# Editing a minibinder against a helix-hairpin-helix protein

The target is a helix-hairpin-helix domain-containing protein from Gammaproteobacteria, possibly just one domain of the full protein.

Target sequence: MNPASKLGATLAACALLVSSAWAGEPVDINTASTAQLAAALDGIGESKAQAIVDYRDRHGPFRHIDELVKVKGIGLNTVDRNRDAIIIQATGASKAKPKKAET

The binder is an 87-residue miniprotein.

Starting design: SKYEEEFDGMSDEQQISKGYDYLEIFLKKMKKLSEDDDEYDTIISDAEKVRKEFKKWRKNPNLSEKELKKFRRYRTFLIIILDEFLQ

Folding the sequences together gives this model.
Amino acid sequence: MNPASKLGATLAACALLVSSAWAGEPVDINTASTAQLAAALDGIGESKAQAIVDYRDRHGPFRHIDELVKVKGIGLNTVDRNRDAIIIQATGASKAKPKKAET
Amino acid sequence: SKYEEEFDGMSDEQQISKGYDYLEIFLKKMKKLSEDDDEYDTIISDAEKVRKEFKKWRKNPNLSEKELKKFRRYRTFLIIILDEFLQ
């Protein structure tokens, strides 16, 4: 299953994913690539997707979906249209912050 | 935020009235700051749309369920822009 098909298994998996899951999966705006954002979000092309990534790199992760309105060219209407397609996962579940820095 | 805590202590009707006042202040400040810069055109346009709805709701604060959902989204937008631009 895994051996001789490093390429073959990958190609088969990609074909299945492309045909079924792409259109229905929500995207995490804190982790998604530019390509994933542009593909998943309506009214957001490559330029605006790059602006999202640039914004989170400069200002830290989004805490609310509505903070996207601070990104250049993204307004309330765009956020509202995509609300069901956007998630923000709490990294490591609800209380997974054991690395609290003690000072 | 201080704005979120302030609004949390108010009725919806009070939040609508106070939110309208904050939107007036925000828009006056931002239009002055953005005279040569289109960076803020979208956020200014959105804030004007939100102010128009708050004005309508202040006049008739008996909001339907659909309007309450919109009010909560617009209040969240308002708190975000106040925290960012009106420290």
């Amino acid at each position: 299953m895994n051996p001789a098909s490093k390429l073959g298994a990958t190609l088969a998996a990609c074909a299945l994913l492309v045909s079924s899951a792409w259109a229905g999966e929500p995207v995490d705006i804190n982790t998604a690539s530019t390509a994933q954002l542009a593909a998943a979000l309506d009214g957001i092309g490559e330029s605006k997707a790059q602006a999202i990534v640039d914004y989170r790199d400069r200002h830290g992760p989004f805490r609310h979906i509505d903070e996207l309105v601070k990104v250049k060219g993204i307004g309330l209407n765009t956020v509202d249209r995509n609300r069901d397609a956007i998630i923000i996962q709490a990294t490591g579940a609800s209380k997974a912050k054991p690395k609290k820095a003690e000072t | 935020s201080k704005y979120e805590e302030e609004f949390d202590g108010m009725s919806d009707e009070q939040q609508i009235s106070k939110g309208y006042d904050y939107l007036e202040i925000f828009l006056k400040k931002m239009k002055k700051l953005s005279e040569d810069d289109d960076e803020y055109d979208t956020i200014i346009s959105d804030a004007e749309k939100v102010r128009k709805e708050f004005k309508k709701w202040r006049k008739n604060p008996n909001l339907s369920e659909k309007e309450l959902k919109k009010f909560r989204r617009y209040r969240t937008f308002l708190i975000i822009i106040l925290d960012e631009f009106l420290q």

The target's site runs from His64 to Arg83, with two helical stretches flanking a loop from Lys72 to Gly75. Structures and outcomes here are computed judgments of a modelled interface, never measurements.

Each step edits the template, the best binder so far. A variant replaces the template only when its predicted binding is stronger.

## Step 1: p.Glu39Trp + p.Asp46Trp + p.Thr76Tyr + p.Ile80Lys

What do three aromatics and a lysine do?

Result: Predicted binding is far weaker, with no reliable pose. In the template, binder Asp46 hydrogen-bonds to the target's Leu76 backbone, while binder Thr76 and Ile80 rest against target Asp66. Crowding is plausible, but no single edit can be blamed.

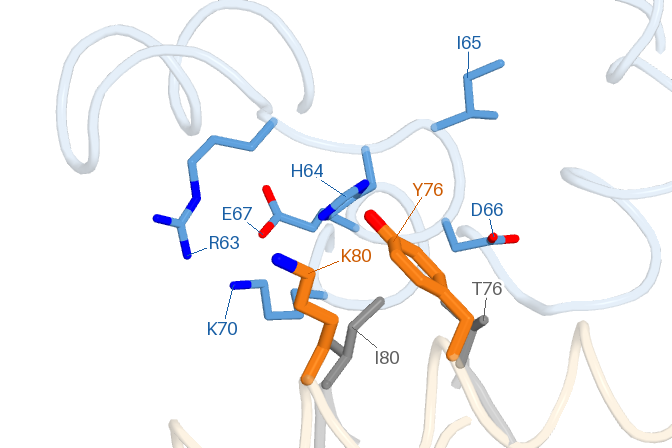
p.Ile80Lys and p.Thr76Tyr on the template's pose near target Asp66, Glu67 and Lys70, with old side chains gray, new ones orange and target residues blue. These views use one predicted model apiece and draw its polar contacts as dashes; the description keeps to bonds found in a majority of the models.

## Step 2: p.Glu39Gln

How does an amide compare with an acid in this binder loop?

Result: Predicted binding weakens. Both side chains only graze target Lys72, but the pose shifts. Losing attraction to that lysine may contribute.

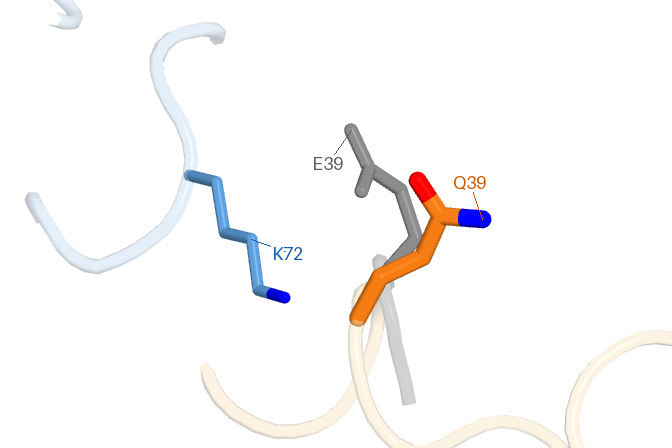
p.Glu39Gln beside target Lys72.

## Step 3: p.Ile80Ser

What follows from a small polar residue in binder helix 4?

Result: Predicted binding is much weaker, and the placement becomes uncertain. Ile80 lies against target Asp66, Glu67 and Lys70. Even charged residues offer carbon surfaces for packing, and serine probably covers too little of them.

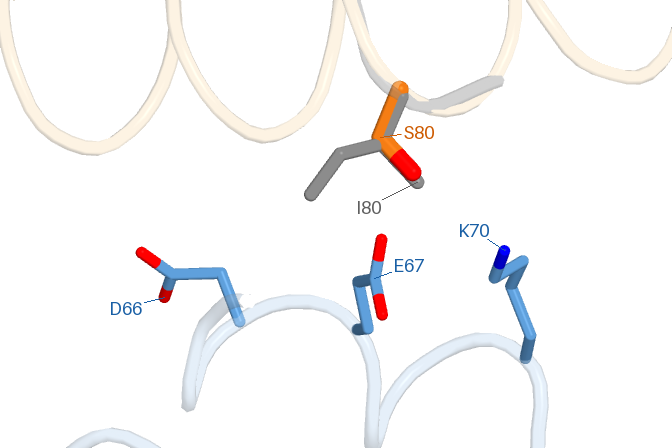
p.Ile80Ser on the template's pose, with target Asp66, Glu67 and Lys70.

## Step 4: p.Thr76Asn

And exchanging one polar residue for another, a turn earlier?

Result: The variant has weaker predicted binding and no dependable pose. Binder Thr76 sits against target Asp66, a fit that asparagine, lacking the methyl branch, may not reproduce.

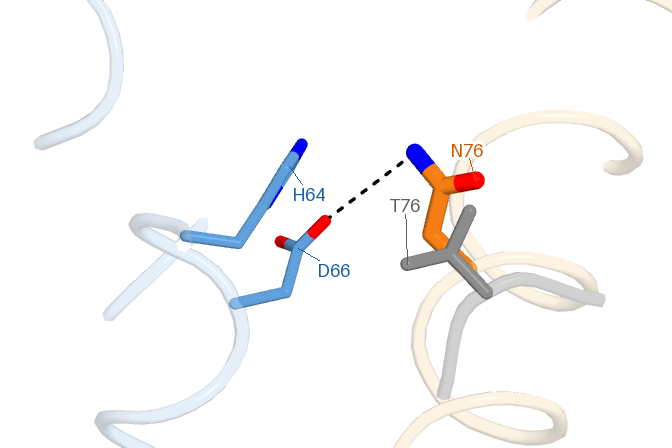
p.Thr76Asn near target His64 and Asp66.

## Step 5: p.Thr42Ser + p.Asp46Tyr + p.Arg73Lys + p.Phe77His

How do these edits across helices 3 and 4 fare?

Result: Predicted binding is far weaker, leaving no trustworthy pose. Binder Phe77 covers target Val69 and Leu76, a nonpolar patch that histidine may suit less. Asp46's hydrogen-bonding carboxylate also goes, and Arg73's salt bridge to target Asp80 is put at risk. The effects cannot be separated.

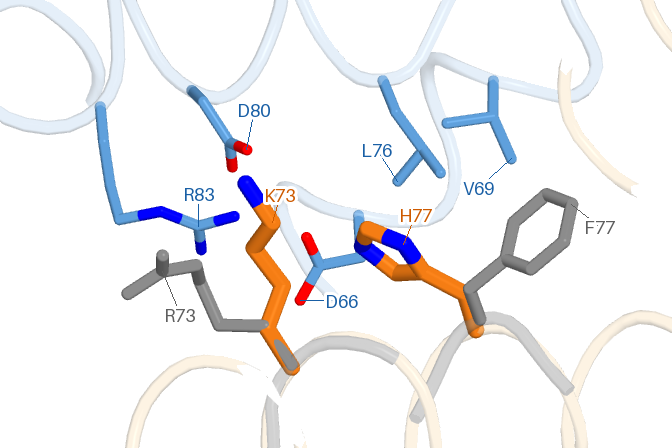
p.Phe77His and p.Arg73Lys on the template's pose, with target Val69, Leu76, Asp80 and Arg83.

## Step 6: p.Glu39Tyr + p.Thr42Tyr + p.Arg73Asp + p.Glu84Trp

What about three rings and a charge reversal?

Result: Much weaker binding is predicted, without a settled pose. The binder gives up the side chains that form salt bridges with target Asp80 (Arg73) and Lys70 (Glu84). Either loss, or the added bulk, could be responsible.

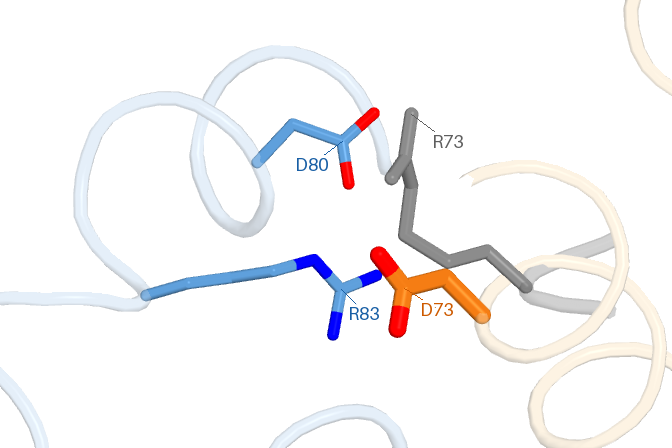
p.Arg73Asp with target Asp80 and Arg83.

## Step 7: p.Ile43Ala

What does shortening this helix 3 side chain do?

Result: Predicted binding becomes far weaker and the pose unreliable. Binder Ile43 only brushes target Val69, so its contacts do not explain the size of the loss. Its bulk may support neighbouring residues.

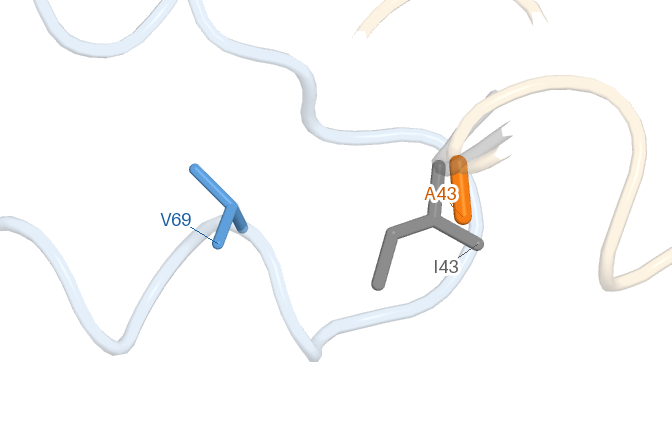
p.Ile43Ala on the template's pose, beside target Val69.

## Step 8: p.Glu39Asp

How does a shorter acid perform in the loop?

Result: Predicted binding is much weaker, with no clear placement. The charge near target Lys72 is retained, so reach or the binder's loop shape may matter too.

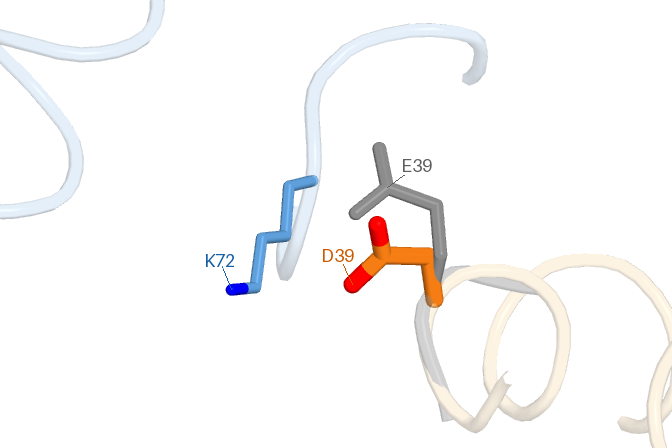
p.Glu39Asp on the template's pose, beside target Lys72.

## Step 9: p.Glu84Phe

What happens with an aromatic near the end of helix 4?

Result: The prediction is far weaker binding and an uncertain pose. Binder Glu84 both lies against target Lys70 and forms a salt bridge with it. Phenylalanine cannot pair with that charge, a likely cost.

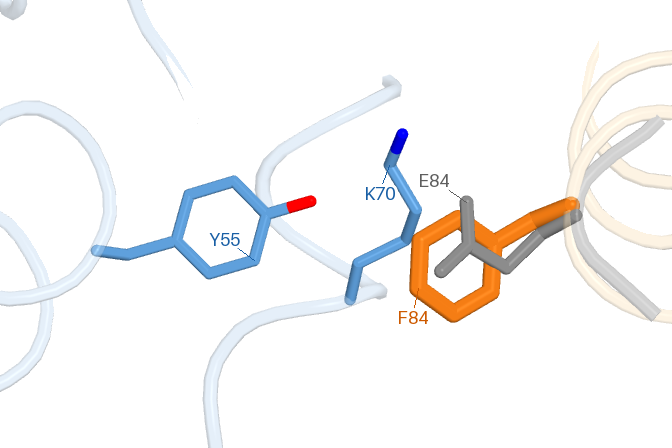
p.Glu84Phe on the template's pose, with target Tyr55 and Lys70.

## Step 10: p.Tyr74Arg + p.Phe77Lys + p.Ile80Thr + p.Glu84Lys

How does a more positive helix 4 fare?

Result: Predicted binding is much weaker, and no convincing pose emerges. Binder Phe77 and Ile80 give way to more polar residues, and Lys84 would face target Lys70, possibly replacing attraction with repulsion. Individual contributions remain unknown.

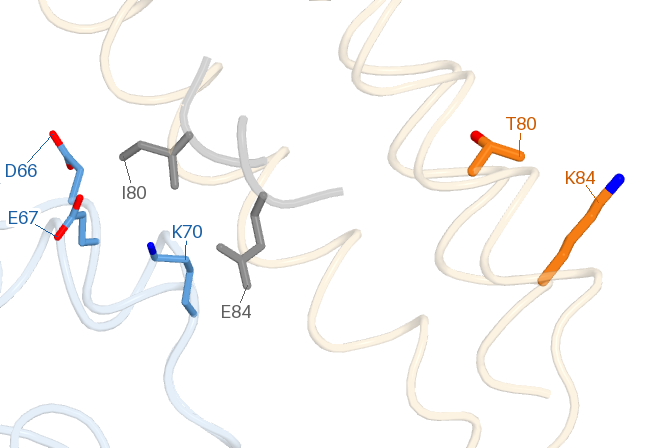
p.Ile80Thr and p.Glu84Lys on the template's pose, with target Asp66, Glu67 and Lys70.

## Step 11: p.Glu39Lys

What does reversing this loop charge do?

Result: Far weaker binding is predicted, with the placement unresolved. Repulsion from target Lys72 is plausible. Together, the glutamine, aspartate and lysine variants suggest that both charge and length matter, although such a light contact explains little.

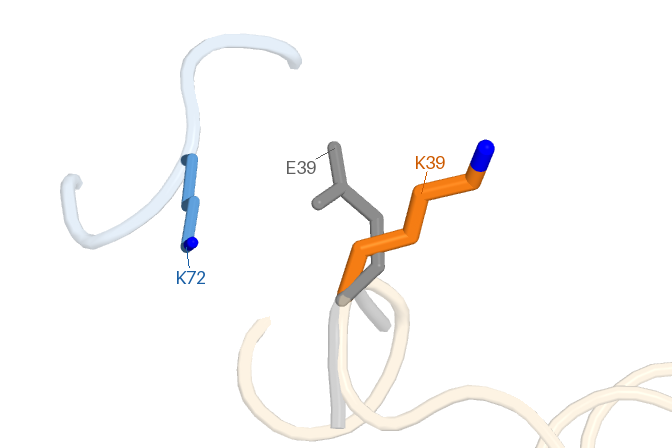
p.Glu39Lys on the template's pose, beside target Lys72.

## Step 12: p.Thr42Asn

How does asparagine do in helix 3?

Result: Predicted binding is weaker, and the pose is in doubt. Binder Thr42 skims target Gly73, Ile74 and Gly75. Glycines leave the backbone exposed, and compact threonine may fit it better.

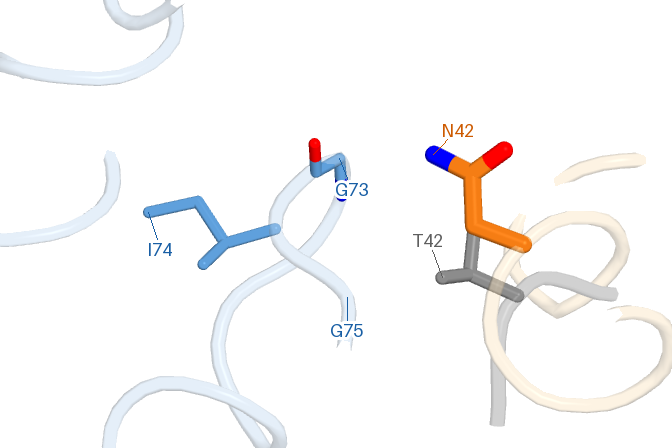
p.Thr42Asn with target Gly73, Ile74 and Gly75.

## Step 13: p.Tyr74Arg

What does this edit from step 10 do alone?

Result: Predicted binding is stronger, and Arg74 enters the template. Like tyrosine, it packs against target Leu76, but it adds a salt bridge to target Asp80, while binder Arg73 loses its own. Combining packing with charge pairing apparently outweighs sitting near the target's positive Arg83. An edit from a losing group can still help alone.

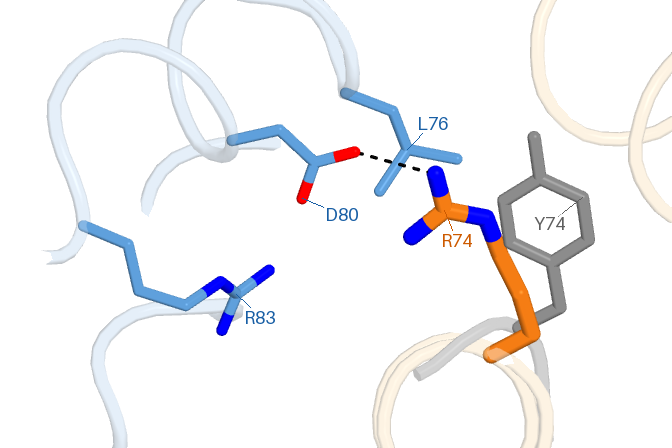
p.Tyr74Arg with target Leu76, Asp80 and Arg83.

## Step 14: p.Ile43Met

What about a longer, unbranched side chain here?

Result: Stronger binding is predicted, so Met43 is carried forward. Where isoleucine grazed target Val69, methionine packs against target Lys70, and binder Thr42 now settles onto target Gly73. Alongside the alanine result, this suggests that the position rewards nonpolar reach.

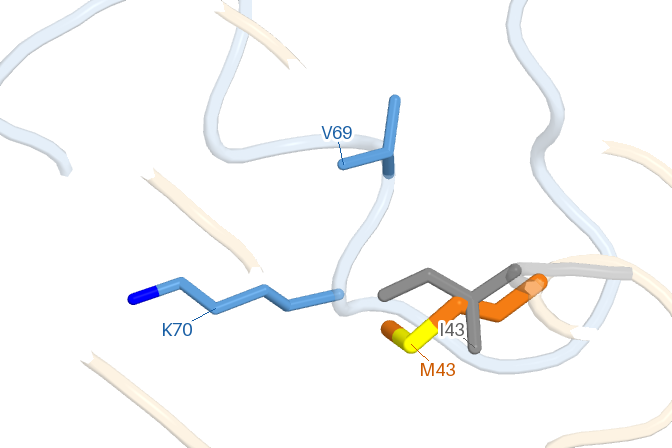
p.Ile43Met with target Val69 and Lys70.

## Step 15: p.Leu33Val + p.Ile44Val + p.Arg73Tyr + p.Ile81Val

How do three valines and a tyrosine fare?

Result: Predicted binding strengthens, and all four edits join the template. Binder Arg73, modelled again with a salt bridge to target Asp80, also lies against the like-charged target Arg83. Tyr73 gives up the bridge but keeps the packing without repulsion. That may explain the gain, though the valines, which make no consistent target contact, could act indirectly.

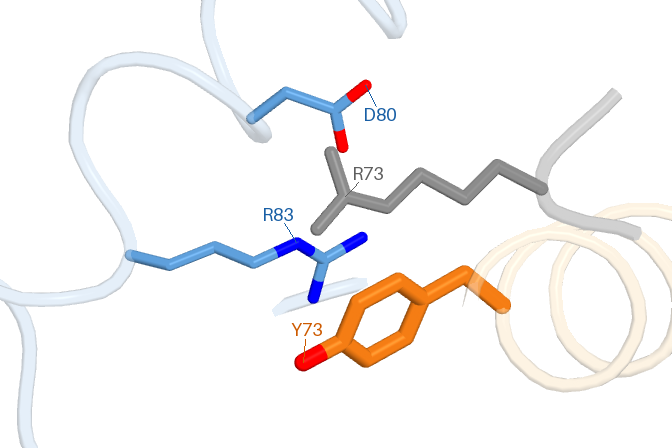
p.Arg73Tyr with target Asp80 and Arg83.

## Step 16: p.Glu39Ala + p.Asp46Val + p.Tyr73Glu + p.Glu84Trp

What comes of removing three acids and adding one?

Result: Predicted binding is far weaker, with no dependable pose. The edits remove binder Glu39, now resting on target Lys72, along with Asp46's hydrogen bond and Glu84's salt bridge. Any attraction between Glu73 and target Arg83 evidently fails to compensate.

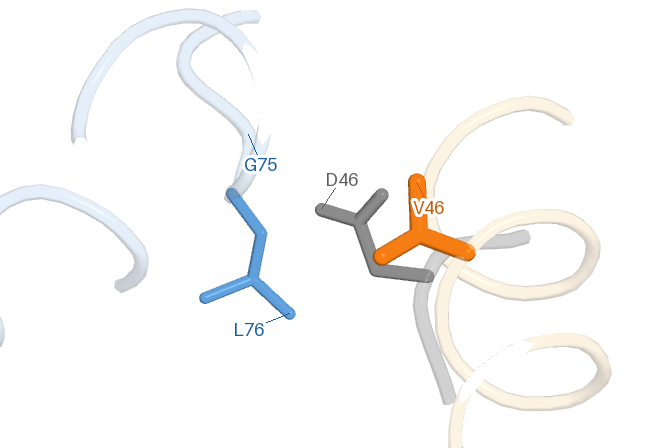
p.Asp46Val on the template's pose, with target Gly75 and Leu76.

## Step 17: p.Glu4Ala + p.Asp46Glu + p.Val50Ile + p.Ile80Val

What about a set of mostly conservative swaps?

Result: Much weaker binding is predicted, and the pose is unresolved. Binder Glu4 has no regular target contact. Glu46 may overreach the target's Leu76 backbone, Ile50 may crowd that leucine, and Val80 offers less packing surface. None is tested alone.

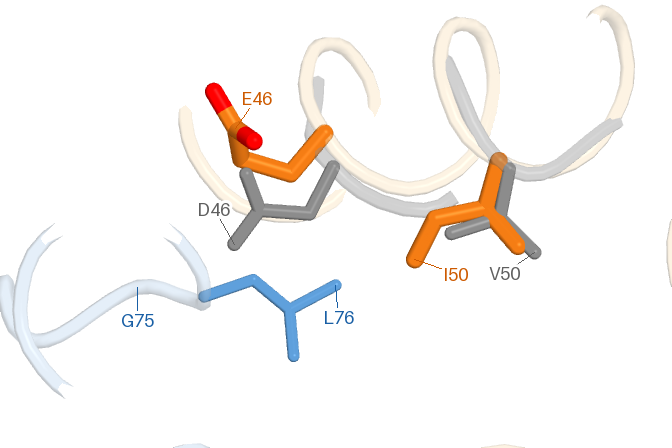
p.Asp46Glu and p.Val50Ile on the template's pose, with target Gly75 and Leu76.

## What this target wants

The best design is the step 15 template, carrying p.Leu33Val + p.Ile43Met + p.Ile44Val + p.Arg73Tyr + p.Tyr74Arg + p.Ile81Val. Its predicted binding is far stronger than the starting design's, and its interface is modelled confidently.

Final design: SKYEEEFDGMSDEQQISKGYDYLEIFLKKMKKVSEDDDEYDTMVSDAEKVRKEFKKWRKNPNLSEKELKKFRYRRTFLIIVLDEFLQ

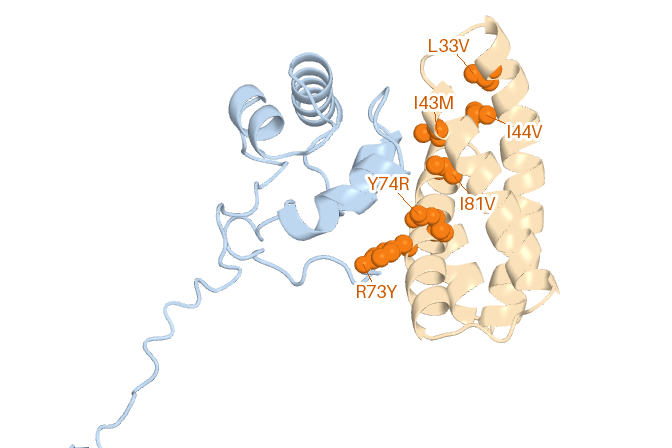
The final complex, with the target pale blue, the binder pale orange and side chains that differ from the start as orange spheres.

The predictions favor a nonpolar centre: binder Phe77 over target Val69 and Leu76, Ile80 against target Asp66, Glu67 and Lys70, and a long Met43 reaching that same lysine. Compact binder residues fit alongside, with Thr42 on target Gly73, Thr76 on target Asp66, and Asp46 hydrogen-bonded to the target's Leu76 backbone.

Around this centre, they favor complementary charges: binder Glu84 with target Lys70, Asp38 and Glu39 by target Lys72, and Arg74 with target Asp80. Neutral Tyr73 lies against target Arg83. Support for Asp46, Tyr73 and Phe77 comes only from contacts and grouped edits, and Asp38 is never varied.

The predictions argue against shrinking binder positions 43 and 80, placing asparagine at 42 or 76, and replacing the glutamates at 39 and 84.